Q: The target is a DNA-binding transcriptional ArsR family regulator from the Terrabacteria group: MHRHPLSFPPNPADLAHVSGLFQALADPTRLTLLLALQDGEHAVGELTGLLDQPQSTVSRHLGVLRHAGLVIPRRNGPRVQYRLADSHLVGLLTQAFSHAQHHRLGLPGHSAHNQNADTANTGEAS
The starting antibody Fv, numbered sequentially along each chain, is: VH: QVQLVQSGAEVKKPGASVKVSCKASGYTNIFYFIHWVRQAPGQGLEWMGYIFHGAGITKYNEKFRGKATMTSDTSASTAYMELSSLRSDDTAVYYCARIKGRGFIFAYWGQGTTVTVSS VL: DIVMTQSPSTLSASVGDRVTITCKASQDIYDSLAWYQQKPGKAPKLLISDATTLESGVPSRFSGSGSGTEFTLTISSLQPDDFATYFCQQAYDEPLTFGQGTKLEIK

The two are predicted to dock like this:
């Protein structure tokens, strides 16, 4: 677990930026799009097929992510491709989903299992 | 760095099934595409489809719909492909592959799993 | 489905030769093409992405060119390690499809 000391007090511009980041992340479709982009750059059509949603819906969500600075478009003929803007987002998403899995496996609905050892050594690779 | 290690060779009779595994290591993502590609003896490469590992979302080349079933175990970082109702023309090397960078272009390949179907 | 047609099917050449392998797509795939090298008993190895981008660790004697429907892989000075089978692959549309391969043999 690496730690960089947070500046005290936090920079107001950084606080505003982080707030905007989490607002853009607060949607299941946008989270899924970002997870799909962790493995590489993808065309809108590939992301549409993955999500089984209308292209206009996927494009709108990608627009929100682009405006928040989380994805970068690139044209390839008639196709628009997207990639993650910043590799730090991969780390953030990985930690968030690791936490969610640990919470589900450690807490949900099983009293004999509520002391559950951490079984969620998932997705964190060296 | 990124490694894909597949299960060992299989010899099967017609009508049986086989399940090939592909264990991924050497990276930190928990969600990624695993594609499957087959190569019959002395033949070219055929894309079979993918699983978006972690989420369980699959997409099949229509040629293999009903023949292949792709699944994953996120806790073990392992993707699986099961082939059902095996025939002699299912004899092939089966590769798992991952992308790097752009689109569905495969930079990382497993070593391949040879499946031999013989009566 | 997008059909990828390679030529020639087999190519005999000597060390030091300049060789070219052609791949034709049945429709416009823009620059969405990859080239792979495969040696017997081994998995394919990615050489070129996006028609022209040389992958890290691939020798500079390999180059890719073309766009649209016609693509070329060139080896400027053939080395002993280059005798293998070469495949092109389109990544423009599903199902993803490969050329039938070109076997490069020593003469």
């Amino acid at each position: 677990m690496h730690r960089h000391p947070l500046s005290f007090p936090p920079n107001p511009a950084d606080l505003a930026h982080v707030s905007g980041l989490f607002q853009a992340l607060a949607d299941p479709t946008r989270l899924t799009l970002l997870l799909a982009l962790q493995d590489g750059e993808h065309a809108v059509g590939e992301l549409t097929g993955l999500l089984d949603q209308p292209q206009s819906t996927v494009s709108r969500h990608l627009g929100v992510l682009r405006h928040a600075g989380l994805v970068i478009p690139r044209r390839n003929g008639p196709r628009v491709q997207y990639r993650l803007a910043d590799s730090h987002l991969v780390g953030l998403l990985t930690q968030a989903f690791s936490h969610a899995q640990h919470h589900r496996l450690g807490l949900p609905g099983h009293s004999a299992h509520n002391q559950n050892a951490d079984t969620a050594n998932t997705g964190e690779a060296s | 760095q990124v490694q894909l290690v597949q299960s060992g060779a299989e010899v099967k009779k017609p009508g049986a099934s086989v399940k090939v595994s592909c264990k991924a290591s050497g990276y930190t993502n928990i969600f990624y595409f695993i594609h499957w590609v087959r190569q019959a003896p002395g033949q070219g490469l055929e894309w079979m489809g993918y699983i978006f590992h972690g989420a369980g979302i699959t997409k099949y080349n229509e040629k293999f719909r009903g023949k292949a079933t792709m699944t994953s175990d996120t806790s073990a970082s392992t993707a699986y492909m099961e082939l059902s109702s095996l025939r002699s023309d299912d004899t092939a090397v089966y590769y798992c592959a991952r992308i790097k960078g752009r689109g569905f272009i495969f930079a990382y390949w497993g070593q391949g799993t040879t499946v031999t179907v013989s009566s | 489905d997008i059909v990828m047609t390679q030529s020639p099917s087999t190519l005999s050449a000597s060390v030091g030769d300049r060789v070219t392998i052609t791949c034709k797509a049945s429709q416009d795939i823009y620059d969405s093409l990859a080239w792979y090298q495969q040696k017997p008993g081994k998995a394919p190895k990615l050489l070129i992405s996006d028609a022209t981008t040389l992958e890290s660790g691939v020798p500079s004697r390999f180059s890719g060119s073309g766009s649209g429907t016609e693509f070329t892989l060139t080896i400027s000075s053939l080395q002993p390690d280059d005798f293998a089978t070469y495949f092109c692959q389109q990544a423009y549309d599903e199902p993803l499809t490969f050329g039938q391969g070109t076997k490069l043999e020593i003469k």

A: All structures and binding outcomes here are computed predictions, not measurements.

Q: What happens in the first trial, light D31→N/A91→Y?

A: Light D31 hydrogen-bonds to target N76, and light A91 grazes target E46 and R79. The pair is predicted to improve binding and becomes the running best. Both new residues keep those contacts, although heavy R102 loses its salt bridge to target E41. Neither swap can be credited alone.

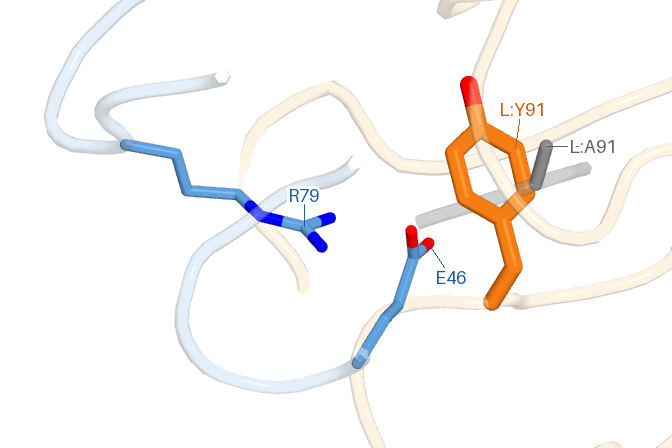
Light A91→Y near target E46 and R79, with the old side chain gray, the new one orange and target residues blue. Only one of the repeated predictions is pictured each time, with dashes for its possible hydrogen bonds; the text goes by what most predictions agree on, which may be fewer bonds.

Q: What about heavy G101→T?

A: The glycine forms a backbone-to-backbone hydrogen bond with target E41. The modelled interaction gets stronger, and the swap is carried forward. Threonine makes the same bond, so its benefit may come from restricting a flexible loop.

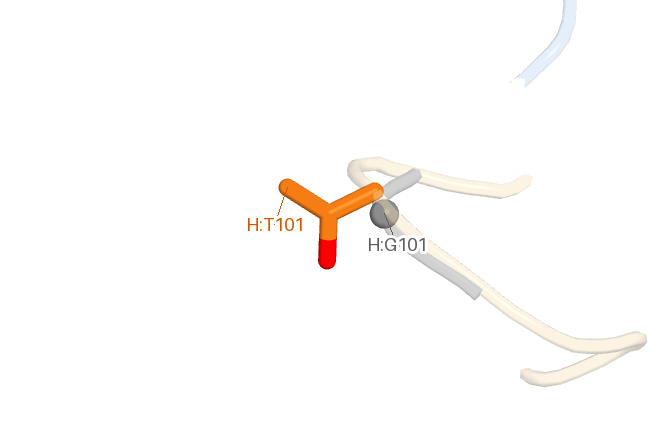
Close-up of heavy G101→T.

Q: And light N31→Q?

A: This asparagine hydrogen-bonds to target N76. The swap is strongly disfavored by the calculation. Glutamine loses the bond and only brushes N76, probably because its extra carbon puts the amide out of position.

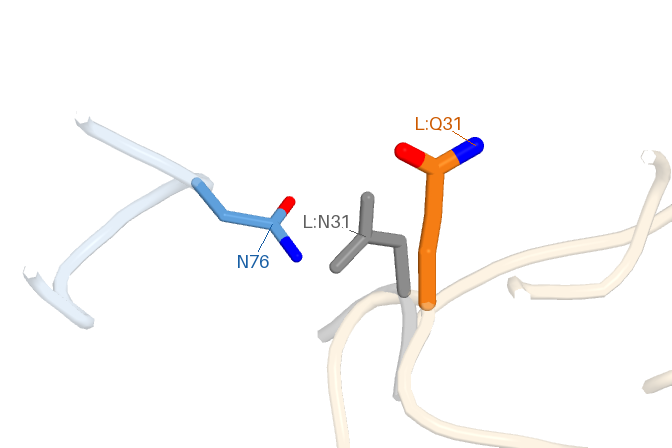
Light N31→Q beside target N76.

Q: How does heavy N29→S/T101→G fare?

A: Heavy N29 and T101 bond to the backbones of target Q38 and E41, respectively. The pair is predicted to impair binding and is dropped. Serine still bonds to Q38, and glycine to E41. Undoing the earlier threonine gain is a likely cause, though serine's share is unknown.

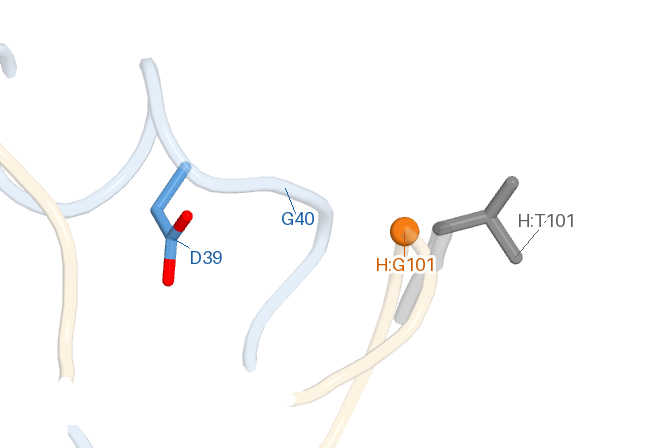
Heavy T101→G near target D39 and G40.

Q: What does light Y92→T do?

A: The tyrosine rests against target R79. Predicted binding is about the same, so the running best stands. Threonine makes no lasting contact, suggesting that the ring's packing contributes little.

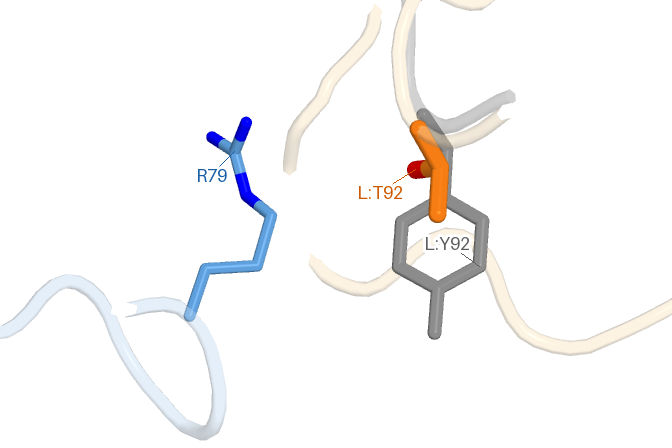
Light Y92→T beside target R79.

Q: And heavy A55→L?

A: The alanine, in CDR-H2, has no consistent contact with the target. This swap is computed to be favorable and joins the running best. Leucine reaches target L35 on a helix, while heavy F33 loses contact with target A36. The longer side chain plausibly buries more hydrophobic surface.

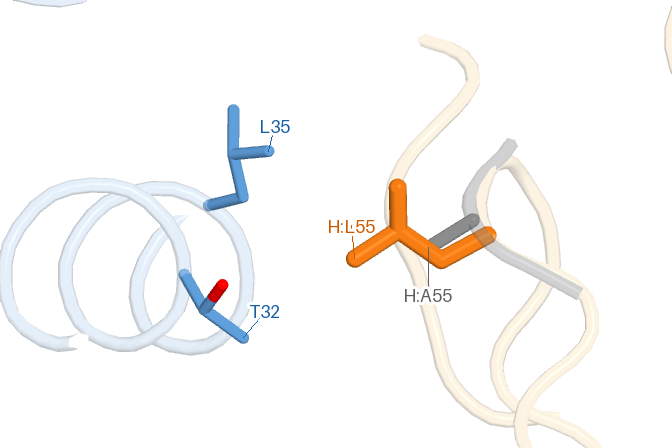
Heavy A55→L near target T32 and L35.

Q: What comes of heavy F33→Y?

A: The phenylalanine lies against target D39, H42 and L50, with a backbone hydrogen bond to D39. The modelled interaction is essentially unchanged, and phenylalanine stays. Tyrosine keeps all these contacts, so the shared ring seems to be what counts.

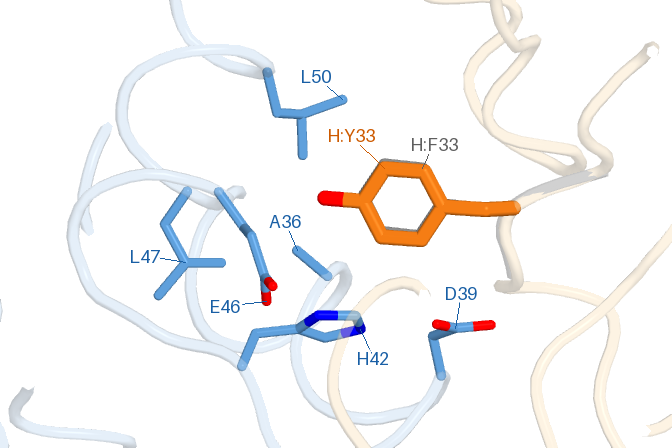
Heavy F33→Y among target A36, D39, H42, E46, L47 and L50.

Q: What about heavy F33→N?

A: This replaces the same ring against target D39, H42 and L50. It is predicted to impair binding severely. The antibody can no longer be placed reliably, so new contacts are unknown. A small polar amide presumably cannot fill the ring's space.

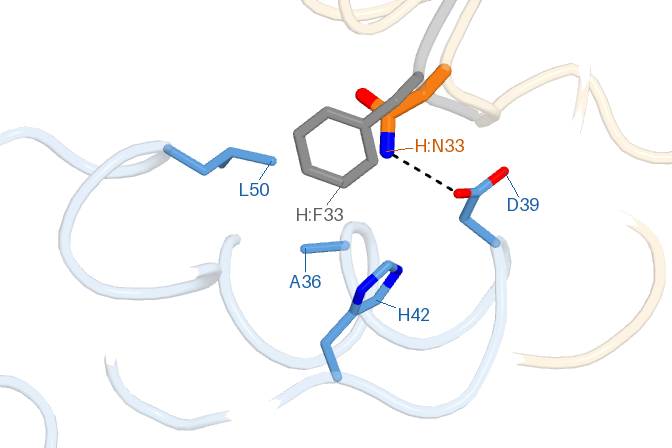
Heavy F33→N with target A36, D39, H42 and L50.

Q: How does heavy R102→K compare?

A: The arginine leans on target E41, close to the like charge of target R74. The calculation has no real preference, and arginine remains. Lysine reproduces both the packing and the nearby positive charge, which probably explains the tie.

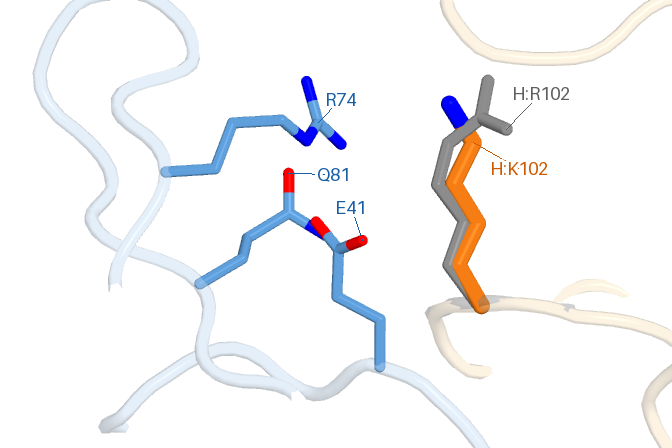
Heavy R102→K near target E41, R74 and Q81.

Q: And heavy N29→L?

A: In the running best, this asparagine only skims target Q38. The modelled interaction gets weaker. Leucine settles against target Q38 and D39, while heavy F33 trades its packing on target D39 for A36. A hydrophobic group may suit these polar neighbors poorly, or may disturb the ring.

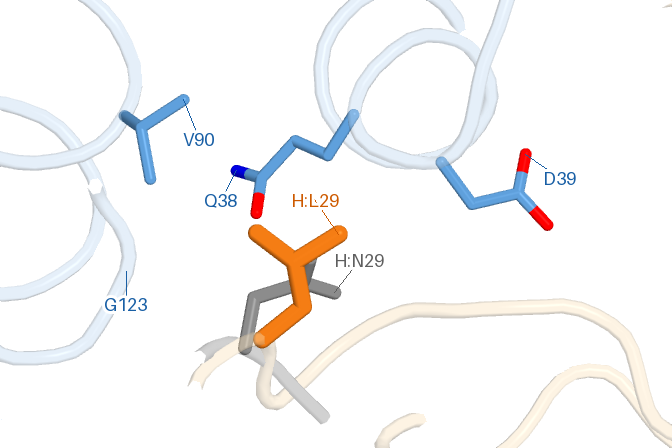
Heavy N29→L with target Q38, D39, V90 and G123.

Q: What happens with heavy K59→Q?

A: The lysine makes marginal contact with target G49. The swap is computed to be unfavorable. Glutamine gains a hydrogen bond to the G49 backbone, so the contacts do not explain the result.

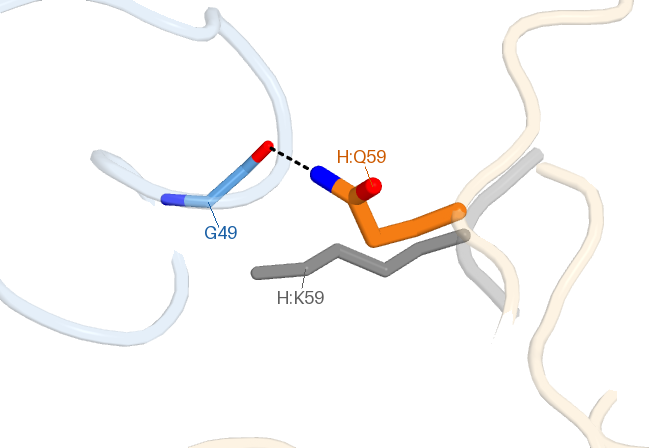
Heavy K59→Q beside target G49.

Q: What about heavy Y32→N?

A: The tyrosine sits against target D39. The calculation disfavors this swap. Asparagine still touches D39, but heavy F31 loses target Q38, even as contacts form elsewhere. The larger ring may help hold CDR-H1 in shape.

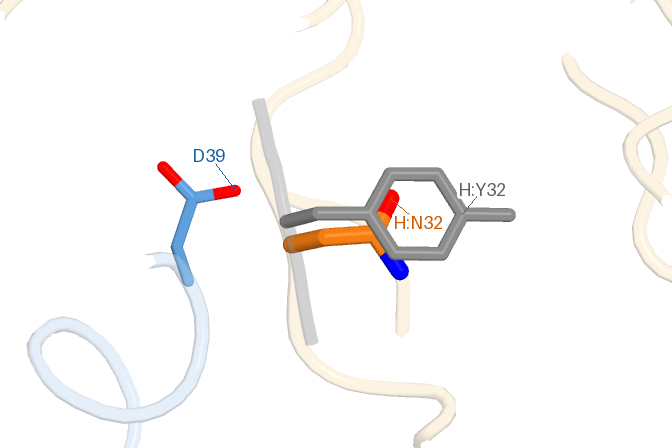
Heavy Y32→N beside target D39.

Q: How does the trial of heavy Y50→Q/R98→G turn out?

A: Heavy Y50 hydrogen-bonds to the backbone of target G49 and L50 and presses against L50, while heavy R98 forms a salt bridge with target D39. The modelled interaction gets much weaker. Neither replacement holds a contact, and light Y92 parts from target R79. Losing either anchor could be costly, but their effects cannot be separated.

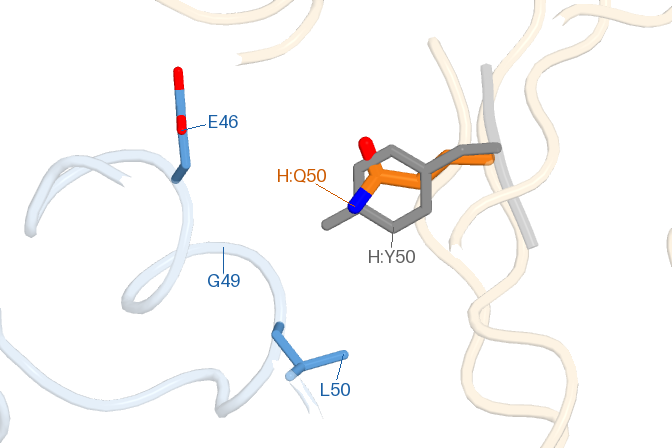
Heavy Y50→Q near target E46, G49 and L50.

Q: And heavy I99→K?

A: The isoleucine is tucked against target D39. The swap is predicted to impair binding. Lysine touches target D39 and H42, hydrogen-bonding to the D39 backbone and to H42, while heavy F31 loses target Q38. The cost of partly burying a charge may outweigh the new bonds.

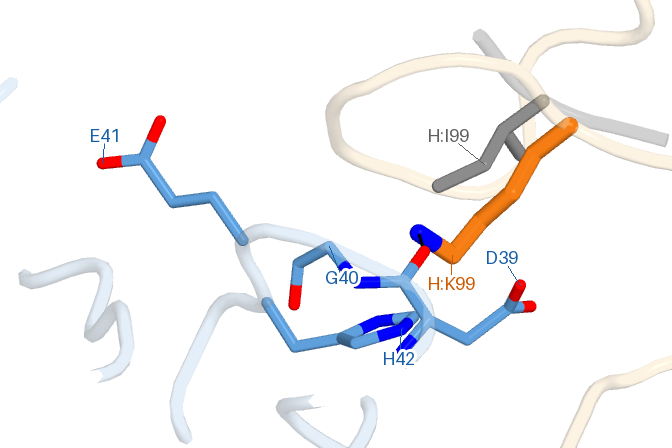
Heavy I99→K with target D39, G40, E41 and H42.

Q: What does light Y91→D do?

A: The tyrosine lightly touches target E46 and R79. The swap is computed to be about neutral and is not kept. Aspartate sits near the like charge of E46 without evident penalty, suggesting a tolerant position.

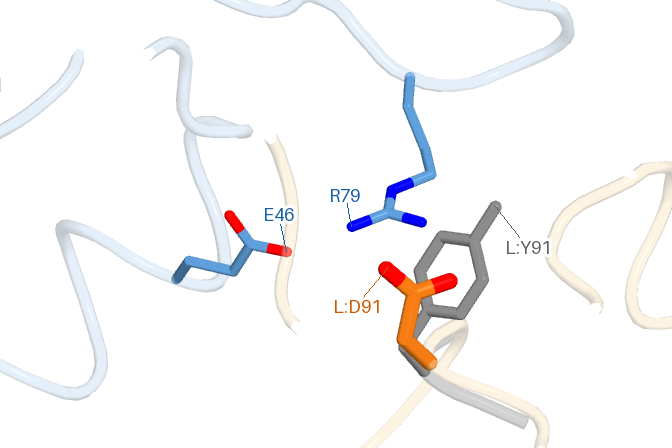
Light Y91→D near target E46 and R79.

Q: And heavy F33→Q?

A: The phenylalanine contacts target D39, H42 and L50, as before. This swap is heavily disfavored by the calculation, and no trustworthy binding arrangement emerges. Like asparagine, glutamine appears unable to stand in for an aromatic ring.

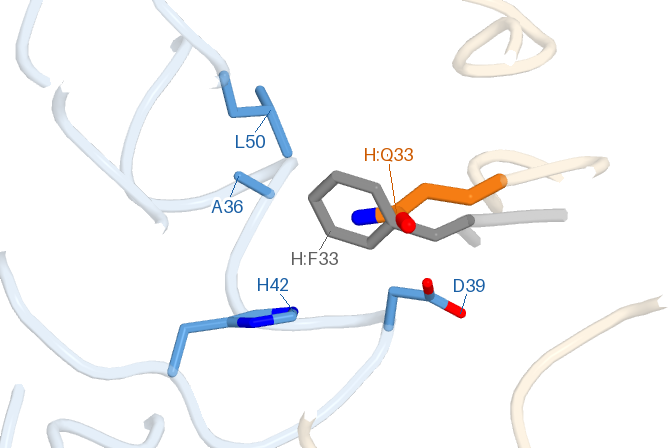
Heavy F33→Q with target A36, D39, H42 and L50.

Q: Which design is best overall?

A: The one carrying heavy A55→L/G101→T and light D31→N/A91→Y, predicted to bind far better than the start: VH: QVQLVQSGAEVKKPGASVKVSCKASGYTNIFYFIHWVRQAPGQGLEWMGYIFHGLGITKYNEKFRGKATMTSDTSASTAYMELSSLRSDDTAVYYCARIKTRGFIFAYWGQGTTVTVSS VL: DIVMTQSPSTLSASVGDRVTITCKASQDIYNSLAWYQQKPGKAPKLLISDATTLESGVPSRFSGSGSGTEFTLTISSLQPDDFATYFCQQYYDEPLTFGQGTKLEIK

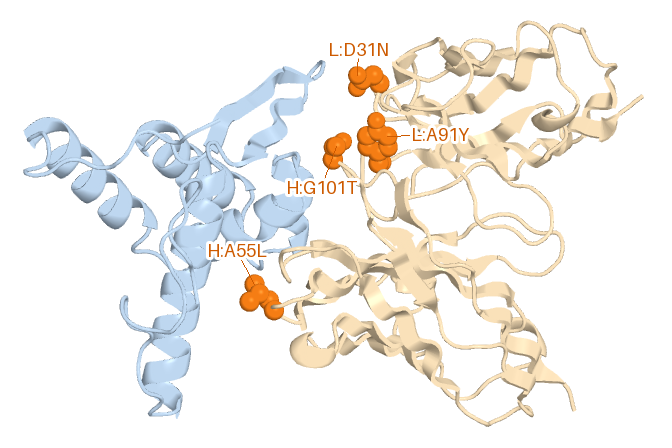
The whole final complex, with the target pale blue, the binder pale orange and side chains that differ from the start as orange spheres.

Q: What does this target want from a binder?

A: The predictions favor an aromatic ring at heavy 33, against target D39, H42 and L50, and leucine at heavy 55, joining heavy F31 and F52 around target L35. Near target D39, they prefer heavy Y32 and I99 to the replacements tried. They also favor retaining heavy Y50 and R98, tested only together, with their hydrogen bonds and salt bridge.

Threonine is preferred over glycine at heavy 101, where the backbone pairs with target E41, and light 31 suits asparagine's short amide facing target N76. Light 91, light 92 and heavy 102 appear more forgiving.

The calculations argue against amides at heavy 33, glutamine at light 31 or heavy 59, leucine at heavy 29 and lysine at heavy 99. The last three all add contacts, so touching more of the target does not by itself improve predicted binding.